How does a small protein grip a surface that mixes oily side chains, charges and backbone groups, all of them already in contact with water? Any polar group it buries needs a replacement partner, and any hydrophobic patch needs a matching shape. Our target is a phosphoesterase from a Candidatus Helarchaeota archaeon, possibly just one domain of it.

Here is the target sequence: MGNTIKLGLIADTHIPTRARELPARLFEIFRDVDHIIHAGDYVNYTVIEELQKIAPMTGCYGNMDPTILKNKLTKVATLKIEKRIIKVIHDLGWGSRIKKLQKSGQFDVLVYGHTHKPSIKKEKNLILINPGSAPNAFMTSNSVGILYITPENIDCEILNYHCLKAGGFLLP

And here is the 69-residue minibinder we start from: QLQLLEIRIREEREGGKVRIIIPIPYYKRRRDEEGGRRVPVERHLTIELVKNEDSDDPDDIEQTVTLSN

Computed backbone of the complex, before any changes:
Amino acid sequence: MGNTIKLGLIADTHIPTRARELPARLFEIFRDVDHIIHAGDYVNYTVIEELQKIAPMTGCYGNMDPTILKNKLTKVATLKIEKRIIKVIHDLGWGSRIKKLQKSGQFDVLVYGHTHKPSIKKEKNLILINPGSAPNAFMTSNSVGILYITPENIDCEILNYHCLKAGGFLLP
Amino acid sequence: QLQLLEIRIREEREGGKVRIIIPIPYYKRRRDEEGGRRVPVERHLTIELVKNEDSDDPDDIEQTVTLSN
Repeated sequence: MGNTIKLGLIADTHIPTRARELPARLFEIFRDVDHIIHAGDYVNYTVIEELQKIAPMTGCYGNMDPTILKNKLTKVATLKIEKRIIKVIHDLGWGSRIKKLQKSGQFDVLVYGHTHKPSIKKEKNLILINPGSAPNAFMTSNSVGILYITPENIDCEILNYHCLKAGGFLLP
Repeated sequence: QLQLLEIRIREEREGGKVRIIIPIPYYKRRRDEEGGRRVPVERHLTIELVKNEDSDDPDDIEQTVTLSN
């Protein structure tokens, strides 16, 4: 386990439009990750600044992101680590964009967002993962993902949590 | 504690494409296998942005990040 690479997966943060700030629990969960992947809909650049205090970040933009942020990001991002290839795209477009991405070459993991619905699908040689919406102030749960990479294996999980208040009634 | 290192940005033009290459070395603290002390680990990442030279479509820009020791 000393060679395991941990990637923090986050999407659909919608700050400040749906939540004032990233939840404090996120910083505990991501404390020891090696890299962070954000799959779009930040919406304020401050999200990138806050995440980069934890680890380097790779990200794509989403449909709700302003032009200034879209100019600093790309629609599709690729992360290569430990001979693994991870693609990041916000909106799968009913699955048609998966096929388009596969024409450009093989990849091991697809991280996406848009639906705000956490999901892991494991197909033959591909893991599809949506970490859900991290700061969803109106819903009962917030979620992020963790991706574990070794030379031999890829594993993942989704972590659900509630937003914390000062004095914390809503803790799970 | 991150140390800022000089970042050398490189631009390459070949085959009708523009490639911008940004190498970024950094240090990251990581807990060891037993969950004990946190130690600094040196990492290197390289960001590549690629587009067709004659494209004005922002969706034509592709980003690749390579993370290595």

Every structure and outcome you will meet is a model's prediction, and none has been checked at the bench. Each mutant is built on the current lead, the best design so far, and compared with it.

We begin with D59->M, in a binder loop. The model cannot place the starting design on the target with confidence, so the aspartate has no contacts we can name. The mutant is predicted to bind about as well as the start. Its placement is just as uncertain, and we leave the swap behind.

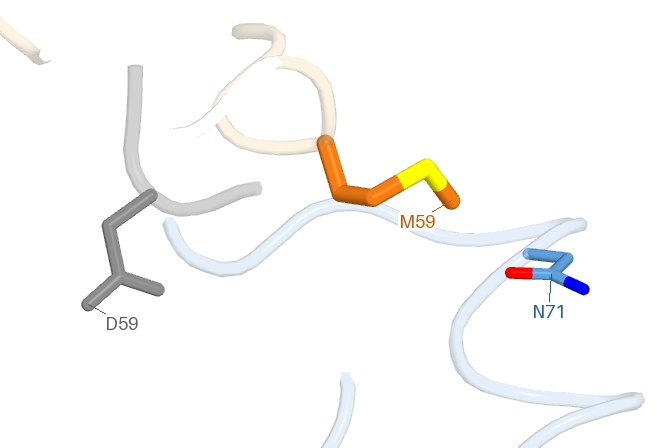
D59->M near target N71, with the old binder laid onto the new pose; the old side chain is gray, the new one orange and target residues blue. Here and below, any dashes link polar atoms that lie close in one sampled model; only those that persist from model to model count as bonds in the text.

Now take R30->E + E33->N, in the binder's third strand and a nearby loop, again with no known contacts. By the model, binding is about as likely as before. Reversing one charge and removing another produces no reliable pose, so the starting design stays.

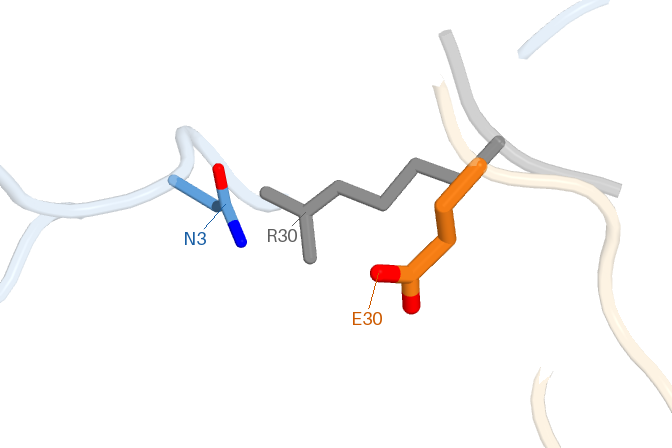
R30->E near target N3, with the old binder laid onto the new pose.

Y26->N + K28->E replaces an aromatic ring and a positive charge on the third strand, neither with an assignable partner. This mutant is predicted to bind worse. With both poses uncertain, contacts cannot tell us why, and we discard it.

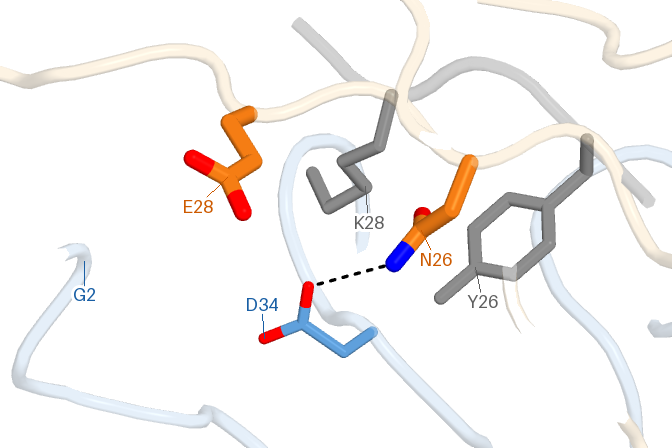
K28->E + Y26->N with target G2 and D34, the old binder laid onto the new pose.

Next comes L4->I + V65->T, in the first and fifth strands, where the old residues likewise have no defined contacts. The pair is predicted to bind better, and it becomes the current lead. We now have a pose to read. Binder T65 makes backbone hydrogen bonds with target T78 and K80 and rests against L79, so the fifth strand pairs with a target strand. Binder I4 has no lasting contact with the target. Isoleucine favors strands and might help the fold, but we cannot separate the two swaps.

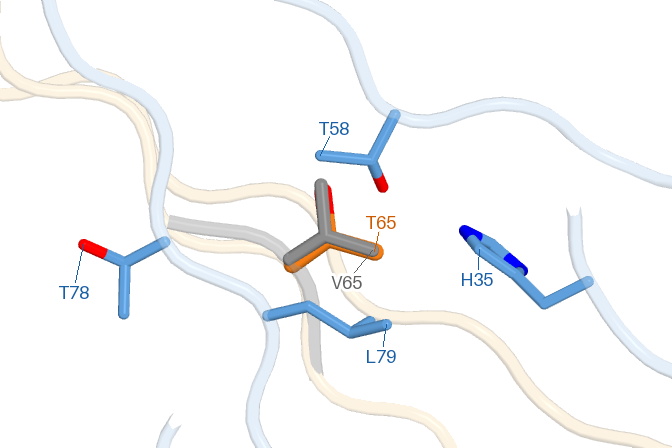
V65->T with target H35, T58, T78 and L79.

Consider E33->R + I61->V + Q63->L + T65->V. In the current lead, binder E33 grazes target M1 and N3, and I61 brushes target T74. Binder Q63 bonds backbone to backbone with target T78, and T65 sits in the pairing we just saw. The model finds this mutant less likely to bind. It can no longer be placed reliably, and any of the swaps could be responsible, so none is kept.

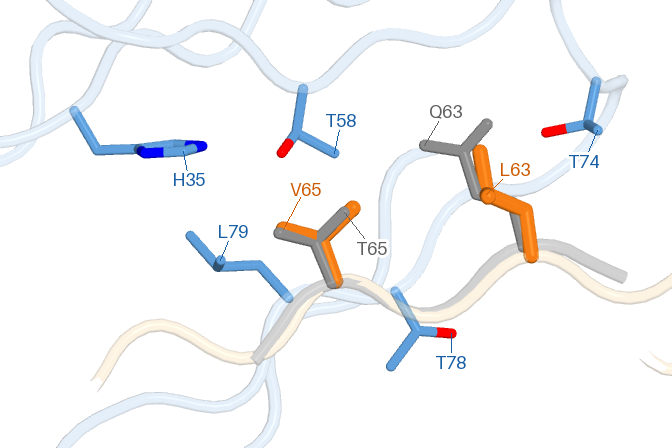
T65->V + Q63->L with target H35, T58, T74, T78 and L79.

Here is Y26->R + R38->M + Q63->Y + T65->N. Binder Y26 lies on target P56, while R38 forms a salt bridge with target D32, close to the like charge of target R31. Binder Q63 and T65 hold the strand pairing. The prediction is for far worse binding, and we reject the mutant. No dependable pose remains. Plausibly, losing a ring against proline and a salt bridge adds to the cost of asparagine, a poor strand former, within the pairing.

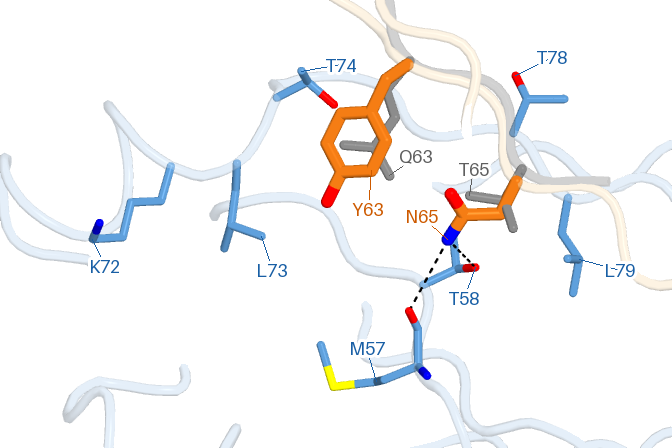
T65->N + Q63->Y with target M57, T58, K72, L73, T74, T78 and L79.

In Y26->N + R43->L, the binder exchanges the tyrosine on target P56 and a fourth-strand arginine that leans on target D34 and forms a salt bridge with it. Binding is predicted to be worse, so the current lead stands. The pose becomes uncertain. Leucine cannot answer a carboxylate, and asparagine offers proline little surface, so either loss could matter.

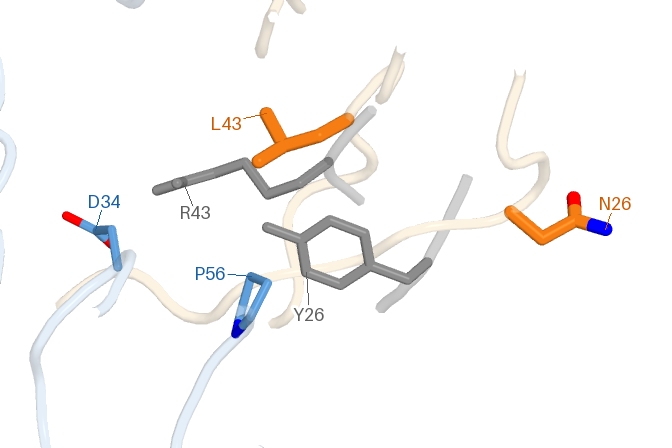
R43->L + Y26->N with target D34 and P56.

L45->Q is a single swap on the fourth strand, where the leucine also sits against target P56. By the model, the mutant is less likely to bind, and we set it aside. Again there is no trustworthy pose, but this time we can assign the cause to one position. Glutamine is similar in size and polar at the tip, which suggests that this spot needs hydrocarbon.

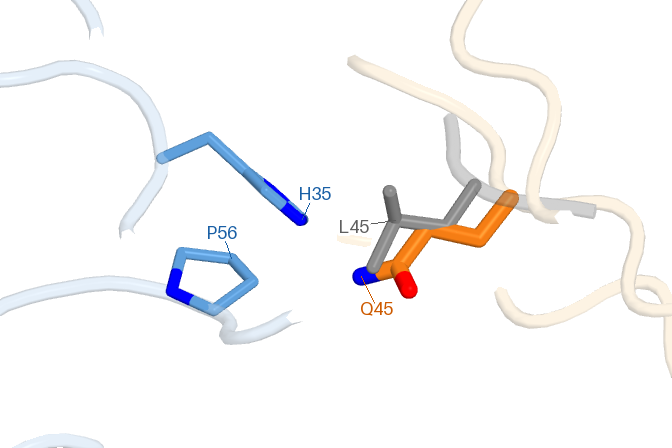
L45->Q with target H35 and P56.

Then we have T46->L + T65->V. Binder T46, on the fourth strand, has no regular target partner, while T65 pairs with target T78 and K80 and touches L79. This one is predicted to bind better and takes over as the current lead. Valine keeps the backbone bonds and the L79 contact, and adds target T58. Nearby, binder Q63 gains a hydrogen bond to target T74 and settles against T74 and A77. L46 stays clear of the target.

Notice that valine is what we started with at 65, so the pairing does not need threonine. A methyl in place of a hydroxyl may suit the neighboring leucine. Yet valine was also present in the unplaced start and in a losing mutant, so its setting matters, and L46 may contribute.

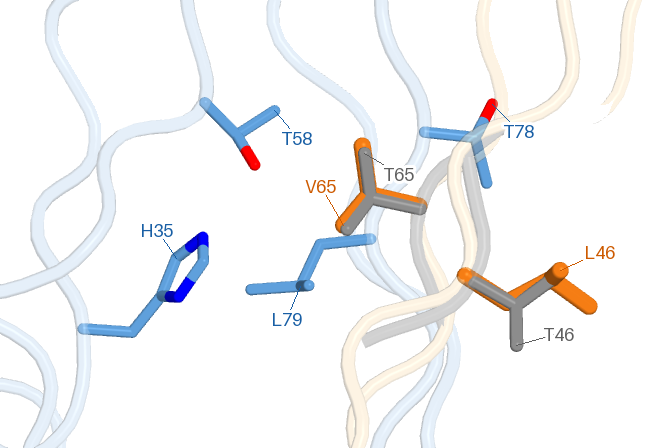
T65->V + T46->L with target H35, T58, T78 and L79.

What about L49->D + D59->T? Binder L49, on the fourth strand, only skims target T74. Binder D59 hydrogen-bonds to target Y61 and lies against K75. The model predicts far worse binding, and the pair is dropped. The pose is lost as well. Threonine may be a poor substitute for a carboxylate beside tyrosine and lysine, or a charge at 49 may upset the binder's own sheet. Our earlier swap at 59 had no established pose to disturb, so it cannot decide the matter.

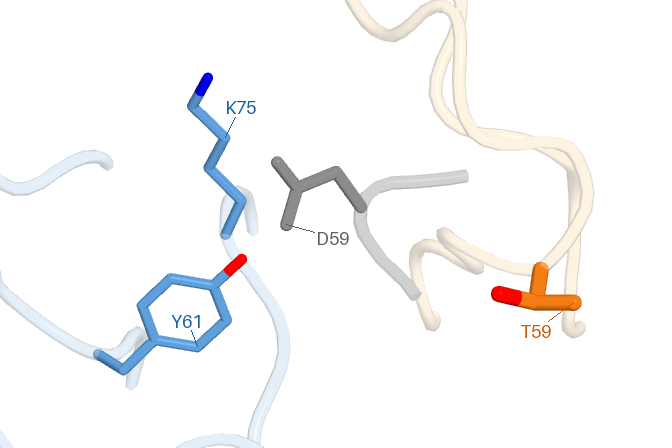
D59->T with target Y61 and K75, the mutant laid onto the earlier design's pose.

P23->K changes a third-strand proline that makes no sustained contact with the target. The mutant is more likely to bind, by the model, and we carry it forward. The lysine finds no target partner either, although binder R38 now rests on target R31. Proline lacks the backbone NH that strands use for hydrogen bonding, so the benefit may come through the binder's fold.

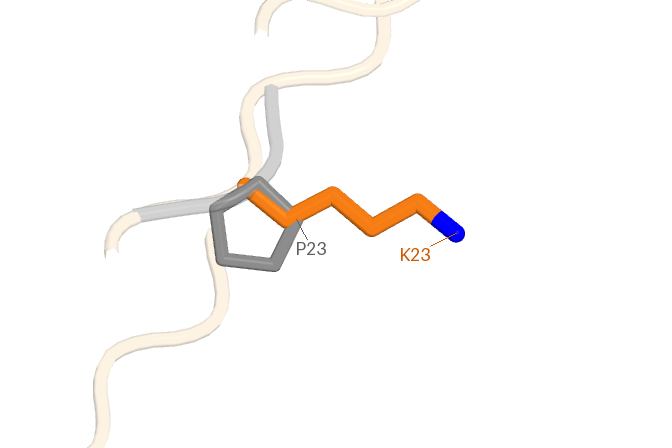
P23->K, with no target residue near enough to draw.

P25->E replaces another proline on that strand, also out of steady contact. Predicted binding is essentially unchanged, and the proline stays. The glutamate engages nothing on the target, so removing a strand proline is no general recipe.

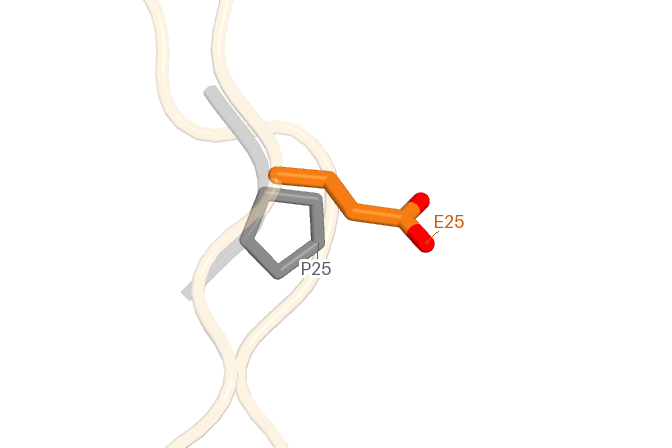
P25->E, with no target residue within drawing range.

With L2->I + N52->D, we alter a first-strand leucine lying on target A55 and P56, and a fourth-strand asparagine with no consistent partner. The model rates binding about equally likely, so we keep the current lead. Isoleucine covers the same target residues, and D52 remains unengaged. Elsewhere, binder Q63 loses a hydrogen bond to the backbone of target G59, and V65 loses touch with target T58, at no evident cost.

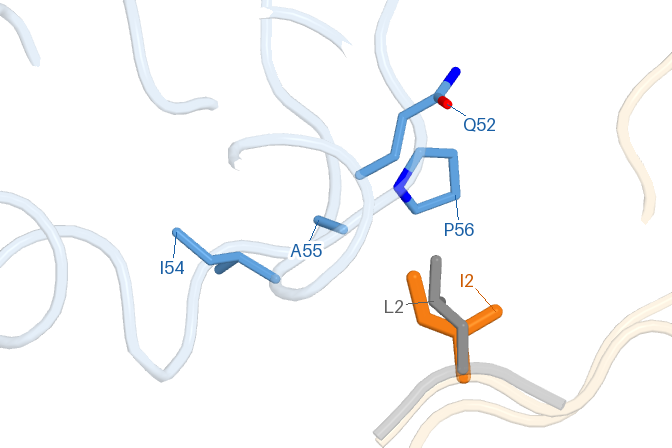
L2->I with target Q52, I54, A55 and P56.

E6->A + N52->D combines a loop swap with that same fourth-strand swap, and neither old residue holds on to the target. The mutant is predicted to bind much as the current lead does, and is not adopted. The new residues also stay off the target. Binder R38 slips away from target R31, which suggests that this contact matters little.

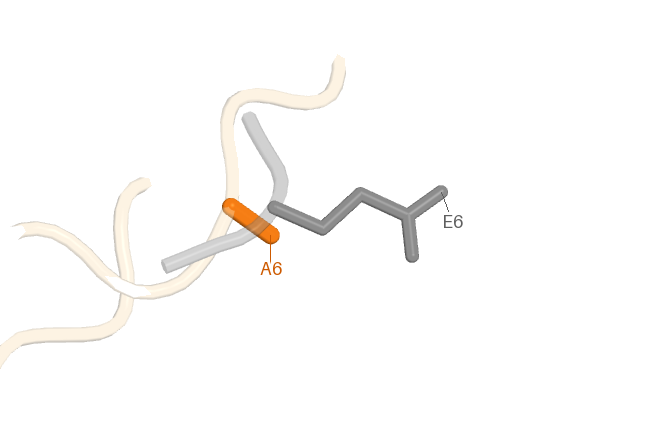
E6->A, with no target residue close enough to show.

Now look at K28->M + R31->M + E33->S + L67->W. Binder K28 hydrogen-bonds to the backbone of target V33 and touches A55. Binder R31 makes a salt bridge with target D32 but sits near the target's own R31. Binder E33 lies against target N3, and L67, on the fifth strand, bonds to the backbone of target K80 and meets I81.

Together, these swaps are predicted to bind better, and we keep them all. W67 preserves the backbone bond and spreads over target I5, I81 and E82. M28 gives up the hydrogen bond and lies against target D34 and A55, while M31 and S33 make no steady contact. Broader hydrophobic cover and relief of charge repulsion could outweigh the lost polar bonds, though no swap here is tested alone.

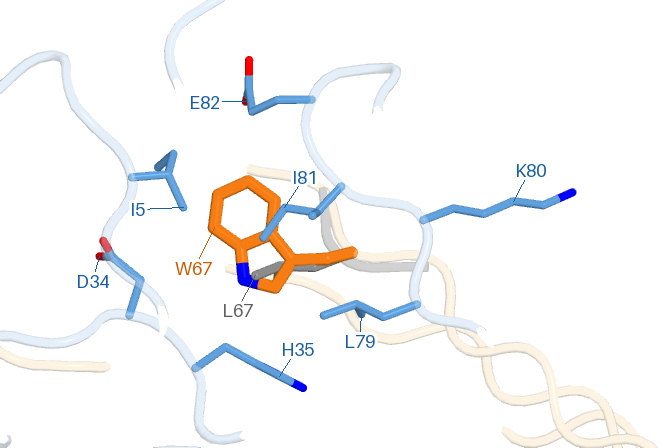
L67->W with target I5, D34, H35, L79, K80, I81 and E82.

That mutant is our best overall, with a confidently modelled interface, and it is predicted to bind far better than the start. It carries L4->I + P23->K + K28->M + R31->M + E33->S + T46->L + L67->W.

Its sequence is: QLQILEIRIREEREGGKVRIIIKIPYYMRRMDSEGGRRVPVERHLLIELVKNEDSDDPDDIEQTVTWSN

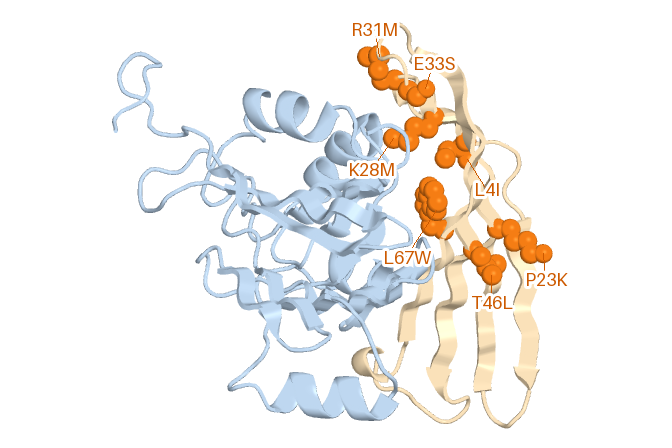
The final complex, with the target pale blue, the binder pale orange and side chains that differ from the start as orange spheres.

So what does this target want? The predictions favor a binder strand, positions 63 to 67, paired through its backbone with target T78 and K80. Along it, they favor glutamine at 63 to hydrogen-bond with target T74 and G59, a small branched residue at 65 against target L79, and a large hydrophobic one at 67 over target I5 and I81. They also favor hydrophobic cover for target A55 and P56, from binder L2, Y26, M28 and L45, with the clearest evidence at 45.

Around that core, the modelled charges are complementary: binder R30 and R43 meet target D34, R38 meets target D32, and D59 meets target K75 and Y61. The predictions argue against a polar residue at 45 and proline at 23. Less firmly, because those swaps came in groups, they argue against asparagine at 65, a charge at 49, and giving up the ring at 26 or the charges at 38, 43 and 59.